# Substitutions in a minibinder against HicA

HicA is the toxin of a bacterial toxin-antitoxin system. Its binding site combined a largely basic helical face with neighbouring strands and loops.

Target sequence: MVSTKHKKIYDKIFKDPITPIDWPKIESMLVALGAEVEETKGSGVSFFLNNVQANFHRPHPGNEAKRYVVKKLREFLTAAQVRFDSDDGGN

Starting minibinder, 93 residues: SERRRLKEKFLSLVDEAEEAVENGEDPEPFLKAMVEALEEMKKELELSEEDINELDSMIQDIEIQMEFIPPGEPKEDALEFLRDKREQMEEFN

Computed backbone of the complex, before any changes:
Amino acid sequence: MVSTKHKKIYDKIFKDPITPIDWPKIESMLVALGAEVEETKGSGVSFFLNNVQANFHRPHPGNEAKRYVVKKLREFLTAAQVRFDSDDGGN
Amino acid sequence: SERRRLKEKFLSLVDEAEEAVENGEDPEPFLKAMVEALEEMKKELELSEEDINELDSMIQDIEIQMEFIPPGEPKEDALEFLRDKREQMEEFN
């Protein structure tokens, strides 16, 4: 289920200037939004949401998605038409 | 093998991009060449859909990274990006 914590991560992804974001929190948000997750080679992971697919590699070392990853997430969420409206189930 | 040759070509370009970054030079020509090398791999090799998707993902990453390089991208972040792409290619079968 989507929560206030997930909305905060979403807002961070779309906030300028782009800053690194904790990857496990991003992944938790994507799963809560209903994304299907497929593990791929190495640290690879694919997300499928609303007929849109994006492929990522989990950060290594550390846990932070770097700026280019955050930009890629913006493109993915935009293409998947994800929104957190004020009345969206508490998120 | 053709696969090994093309992987080595990509990795050599990563080395050149790293050297440009270390020297304070513009790595963009090498990043563009890296994209071209990945496109060559897609055209020349018999790849599974999963492998094609991986190469396309790497191309997208490099194209996005080129948006950050001039100006303001810290040297350390640029080098970390390049290390990550080297590791991904080394894991690519």

The target's helical face carried R67, Y68, K71, K72 and E75, its strands included K41, Q53, N55 and H57, and its loops included I18, G42, S43, H60 and K66. The binder met them mainly with helices 3 and 4. All structures and outcomes here were computed from models of the interface, and none was measured. Each variant was compared with the parent sequence, the best design up to that point.

## S57A and E80K

Together, S57A and E80K made a far poorer predicted binder, with no reliable bound arrangement. Binder S57, in helix 3, had hydrogen-bonded to the target's N55 backbone and K72, which alanine's side chain cannot do. In helix 4, E80K put a positive charge near target K66. Either could have been responsible, and both were discarded.

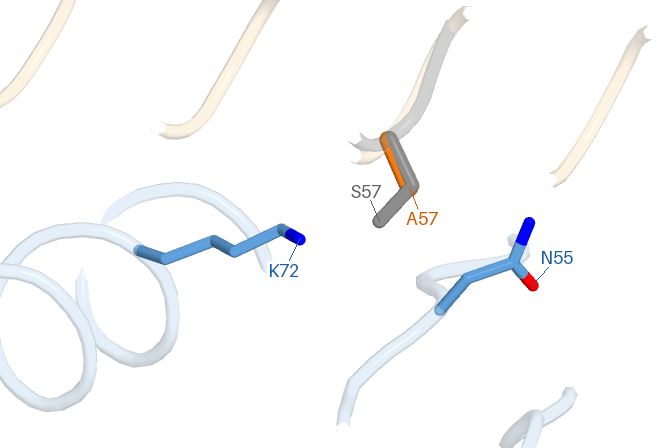
S57A near target N55 and K72, overlaid on the parent's pose, with the old side chain gray, the new one orange and target residues blue. Only one of the repeated predictions is pictured each time, with dashes for its possible hydrogen bonds; only those that persist from model to model count as bonds in the text.

## K85M

Computed binding went up with K85M. This helix 4 position only grazed target Y68, as lysine or as methionine. Elsewhere, binder I64 gained packing against target E75, D77 a salt bridge to target R67, and E80 packing against target K66. Removing a positive charge may have let the helix settle against this basic face. K85M entered the parent sequence.

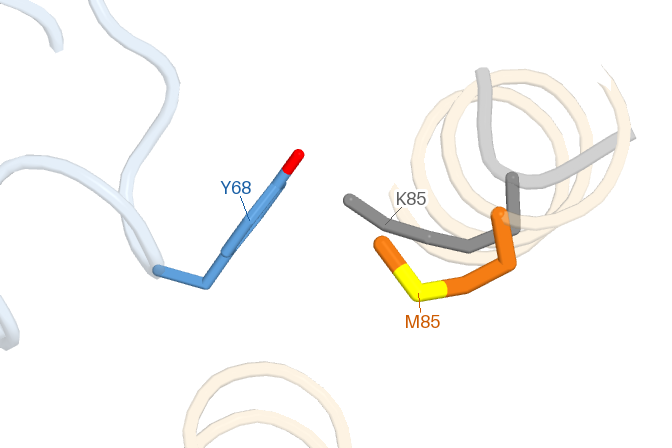
K85M beside target Y68.

## N53R

N53R was predicted to be harmless, though no improvement. Both side chains merely brushed target Q53 and N55 from helix 3, and binder E73 lost its salt bridge to target R67. The parent sequence stayed as it was.

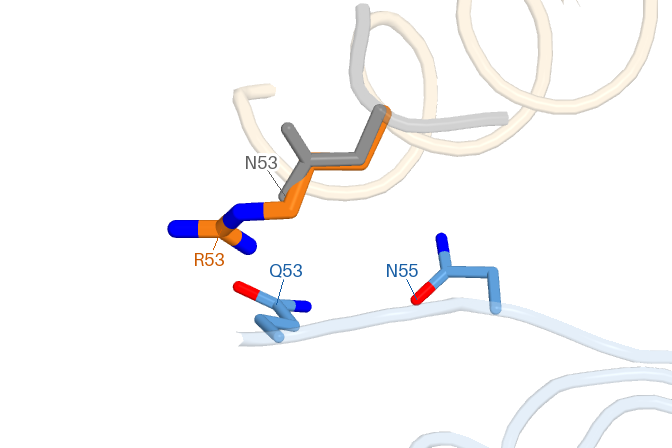
N53R beside target Q53 and N55.

## E67K and E87D

The pair E67K and E87D was expected to reduce affinity sharply. Binder E67, in helix 3, had formed a salt bridge with target K71 while lying near the like-charged E75. Lysine paired with E75 instead, and D87 in helix 4 gave up a faint contact with target H60. Binder F68 also lost its packing on target R67 and Y68, and E73 its bridge to R67. The new charge pair apparently could not offset these losses, and neither substitution was kept.

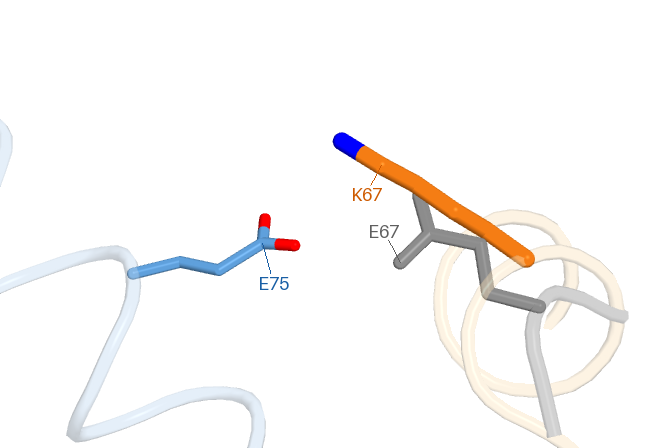
E67K beside target E75, with the parent overlaid on the new pose.

## Q65M

Q65M gave a poorer predicted binder and was dropped. Glutamine and methionine at this helix 3 position both made only marginal contact with target Y68, so the contacts did not explain the decline.

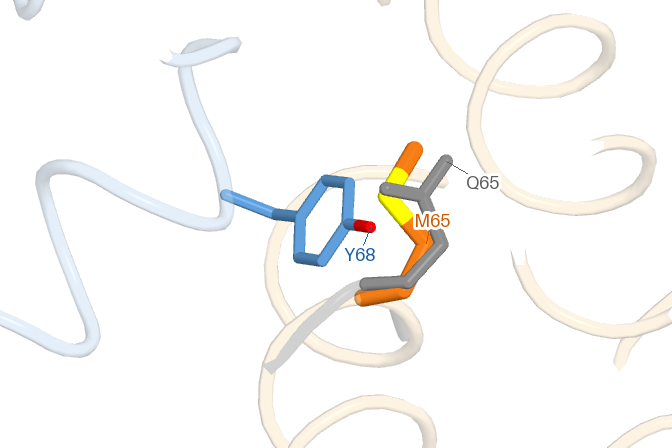
Q65M beside target Y68.

## S57R

Computed binding went down steeply with S57R. Arginine packed against target N55 and F56 but lost serine's hydrogen bonds to the N55 backbone and K72. Binder E54 also lost its hydrogen bond to target H57, while Q60 and I64 lost packing on target K72 and E75, respectively. A long cation probably fitted badly where a small hydroxyl had linked strand and helix. Serine was retained.

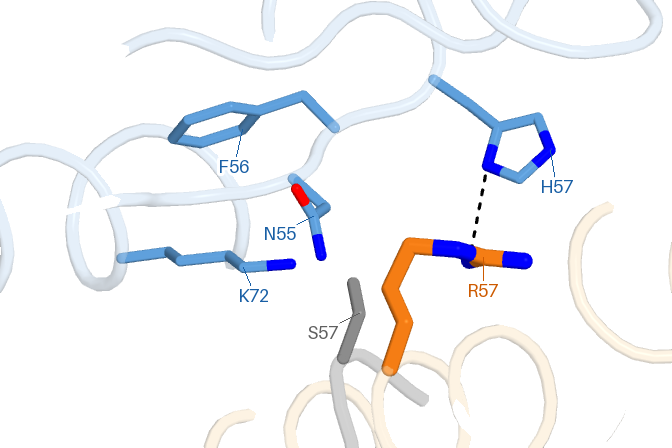
S57R among target N55, F56, H57 and K72.

## F68Y, D77W and E87S

Combining F68Y, D77W and E87S was predicted to be harmful. Binder F68, in helix 3, had packed against target I18, R67, Y68 and K71, whereas the more polar tyrosine kept only K71. In helix 4, tryptophan replaced D77's salt bridge to target R67 with packing, and S87 had no stable contact. The lost aromatic packing and charge pairing were both plausible causes. All three were discarded.

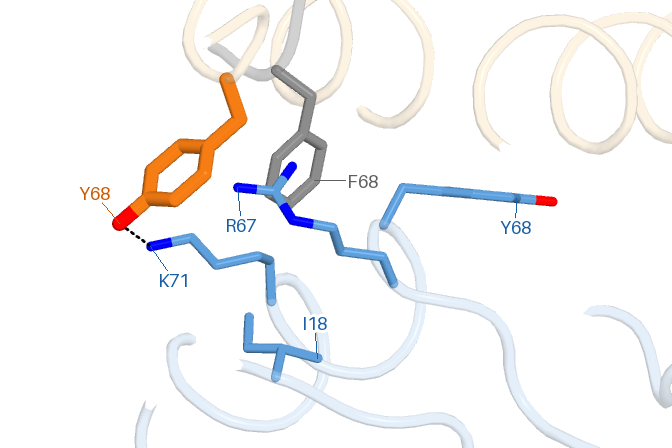
Binder F68Y among target I18, R67, Y68 and K71.

## I64F

I64F produced a much poorer predicted binder. From helix 3, isoleucine had packed against target Y68, K71, K72 and E75, and phenylalanine kept all but Y68. Binder S57 lost both hydrogen bonds, and Q60 its packing on target K72. The larger ring seemed to displace the helix, and new contacts from binder E50, S57 and D77 did not compensate. Isoleucine stayed.

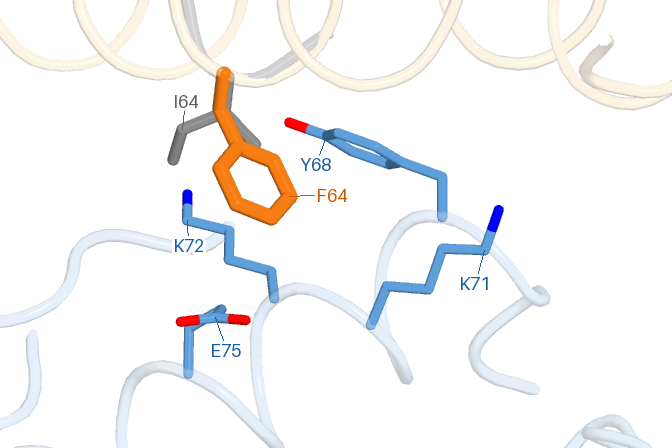
I64F among target Y68, K71, K72 and E75, with the parent overlaid on the new pose.

## E2R and D61N

E2R with D61N was expected to enhance affinity. Position 2, in helix 1, had no lasting target contact before or after. In helix 3, N61 kept aspartate's packing on target Y68 and replaced its salt bridge to K72 with a hydrogen bond, so a neutral partner appeared sufficient there. Binder M85 now packed on target Y68, and E91 hydrogen-bonded to the target's S43 backbone. Neither substitution was tested alone, and both joined the parent sequence.

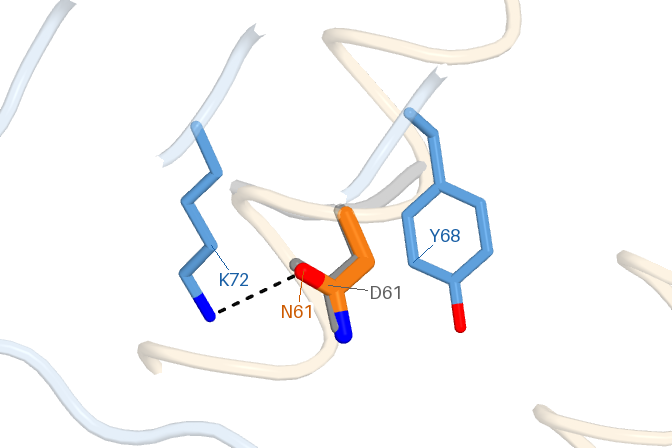
D61N beside target Y68 and K72.

## I64A, F68G and E91Y

With I64A, F68G and E91Y, computed binding went down drastically, and no dependable pose emerged. The first two removed large hydrophobic side chains that had covered the target helix around Y68 and K71. The third replaced a helix 4 glutamate that had packed on target G42 and hydrogen-bonded to the S43 backbone. Any of these losses could have contributed, and the variant was set aside.

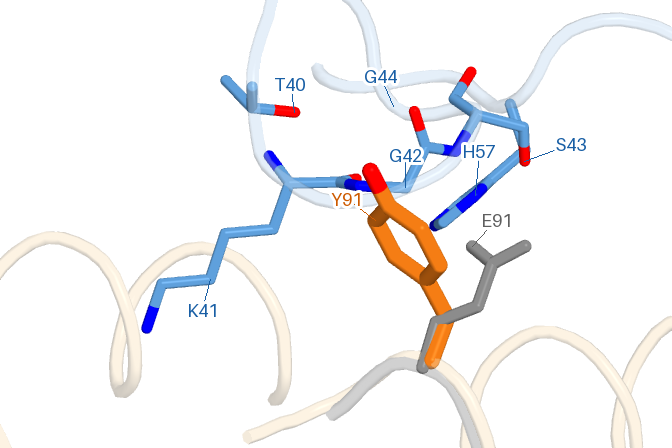
E91Y near target T40, K41, G42, S43, G44 and H57, overlaid on the parent's pose.

## K32E and E80R

K32E plus E80R was predicted to be very harmful, leaving the bound position uncertain. Binder K32, in helix 2, had made no steady contact, while E80 had packed against target K66. Repulsion between arginine and K66 would also fit the earlier variant containing E80K, but both variants carried a second substitution. Neither change was adopted.

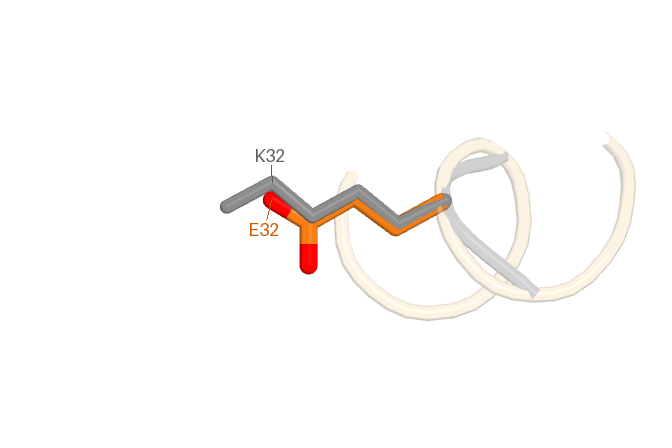
K32E overlaid on the parent's pose, with no target residue close enough to draw.

## A78K

A78K left computed binding about level. Neither residue at this helix 4 position held a target contact. Binder I69 took up packing on target R67 as F68 lost it, and E67 lost both its bridge to target K71 and its unfavorable closeness to E75. These shifts may have cancelled out, and alanine remained.

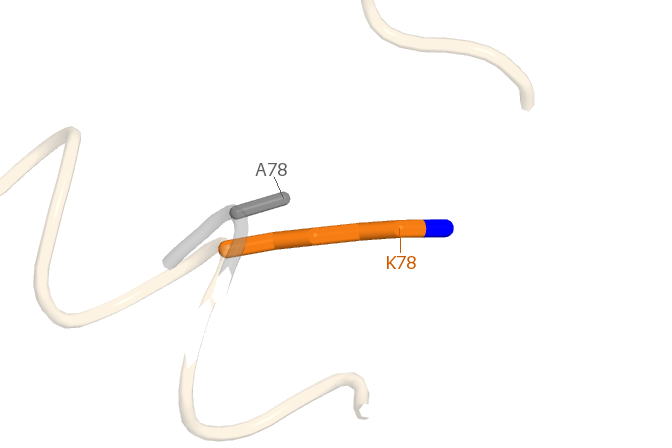
A78K, with no target residue close enough to draw.

## E54H

E54H was predicted to be neutral. In helix 3, histidine preserved glutamate's packing on target H57 but not its hydrogen bond. Binder N53 lost a backbone hydrogen bond to target N55, while E50 gained packing and a hydrogen bond with target K41, perhaps balancing the losses. The substitution was not carried forward.

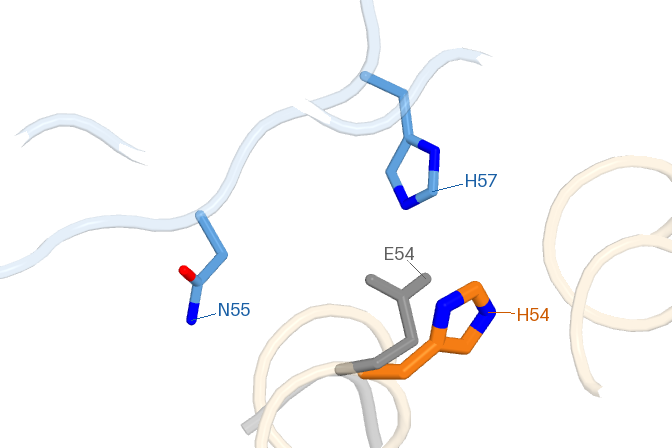
E54H beside target N55 and H57.

## E87I

Expected affinity was essentially unchanged by E87I. Like glutamate, isoleucine only skimmed target H60, suggesting that the charge mattered little here. The parent sequence kept E87.

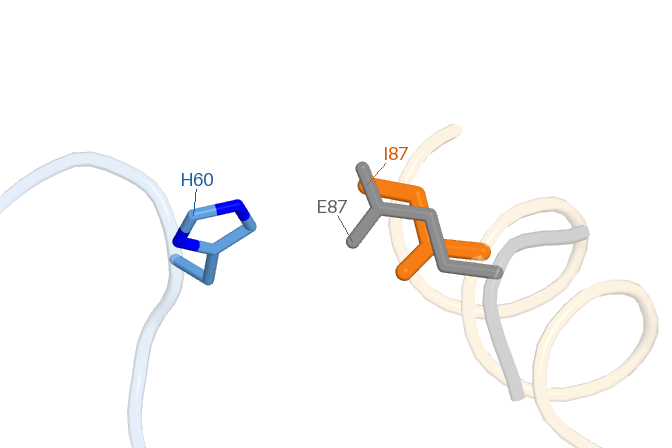
E87I beside target H60.

## N53R, P70K and E87L

N53R, P70K and E87L together yielded a better predicted binder. Binder R53 packed on target Q53, replacing N53's backbone hydrogen bond to target N55. Loop position 70 still had no steady contact, L87 remained at the fringe of target H60, and binder Q88 gained a hydrogen bond to target Y68. N53R alone had been neutral in an earlier parent, as had the similar E87I, so the gain could not be assigned to one substitution. All three entered the parent sequence.

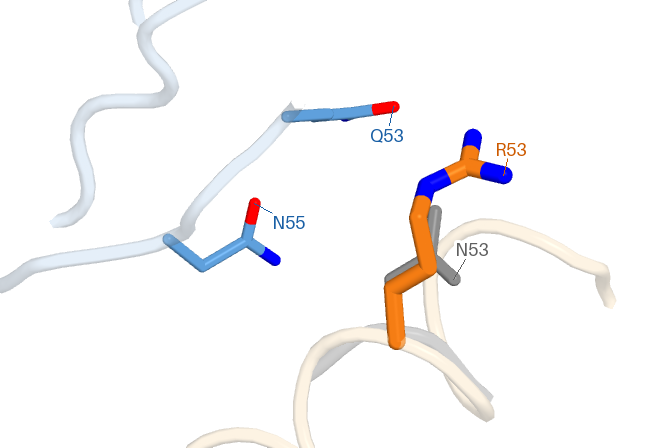
N53R beside target Q53 and N55.

## E91D

E91D was expected to reduce affinity. Binder E91 had packed on target G42 and hydrogen-bonded to H57 and to both the backbone and side chain of S43. Aspartate, with the same charge but one less carbon, only grazed target K41 and G42, suggesting that reach mattered. Binder E54 also lost packing on target H57, and Q88 its hydrogen bond to target Y68. Glutamate was kept.

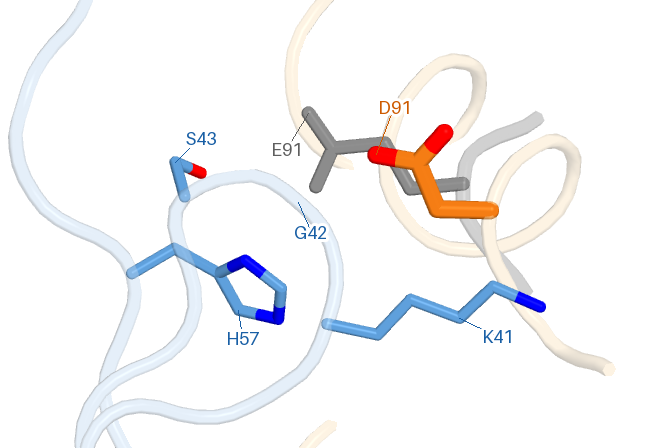
E91D near target K41, G42, S43 and H57.

## The final design

The best design carried E2R, N53R, D61N, P70K, K85M and E87L. It was a far better predicted binder than the starting sequence, with a confidently modelled interface.

Final sequence: SRRRRLKEKFLSLVDEAEEAVENGEDPEPFLKAMVEALEEMKKELELSEEDIRELDSMIQNIEIQMEFIKPGEPKEDALEFLRDMRLQMEEFN

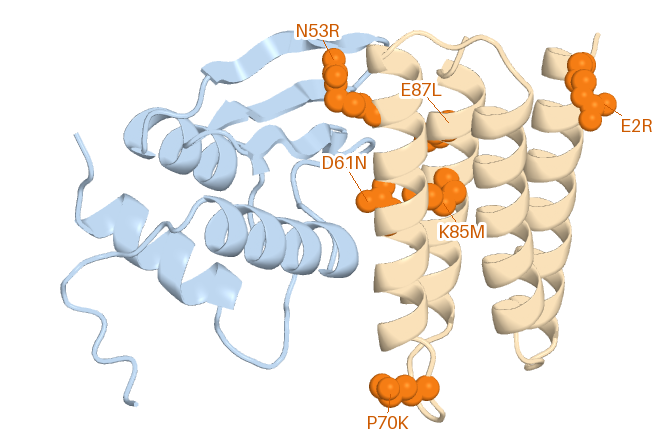
The final complex, with the target pale blue, the binder pale orange and side chains that differ from the start shown as orange spheres.

## What the predictions favored against HicA

The predictions favored hydrophobic cover around target Y68, supplied by binder I64, F68, F81 and M85. Fit mattered, since isoleucine at 64 did much better than phenylalanine. Polar contacts surrounded this patch: the small hydroxyl of binder S57 linked target N55 and K72, N61 hydrogen-bonded to K72, and D84 and Q88 to Y68. Binder position 91 favored glutamate's reach toward target S43 and H57.

Acidic binder residues complemented the basic site, with D51 pairing with target K41, E67 with K71, E73 and D77 with R67, and D84 with K66. Binder positions 53, 54, 78 and 87 each tolerated a substitution.

The clearest changes to avoid were arginine at 57, phenylalanine at 64, methionine at 65 and aspartate at 91. Positive charge at 67 or 80, replacing F68 or D77, and shrinking I64 also appeared unfavorable, although these were seen only in combination with other substitutions.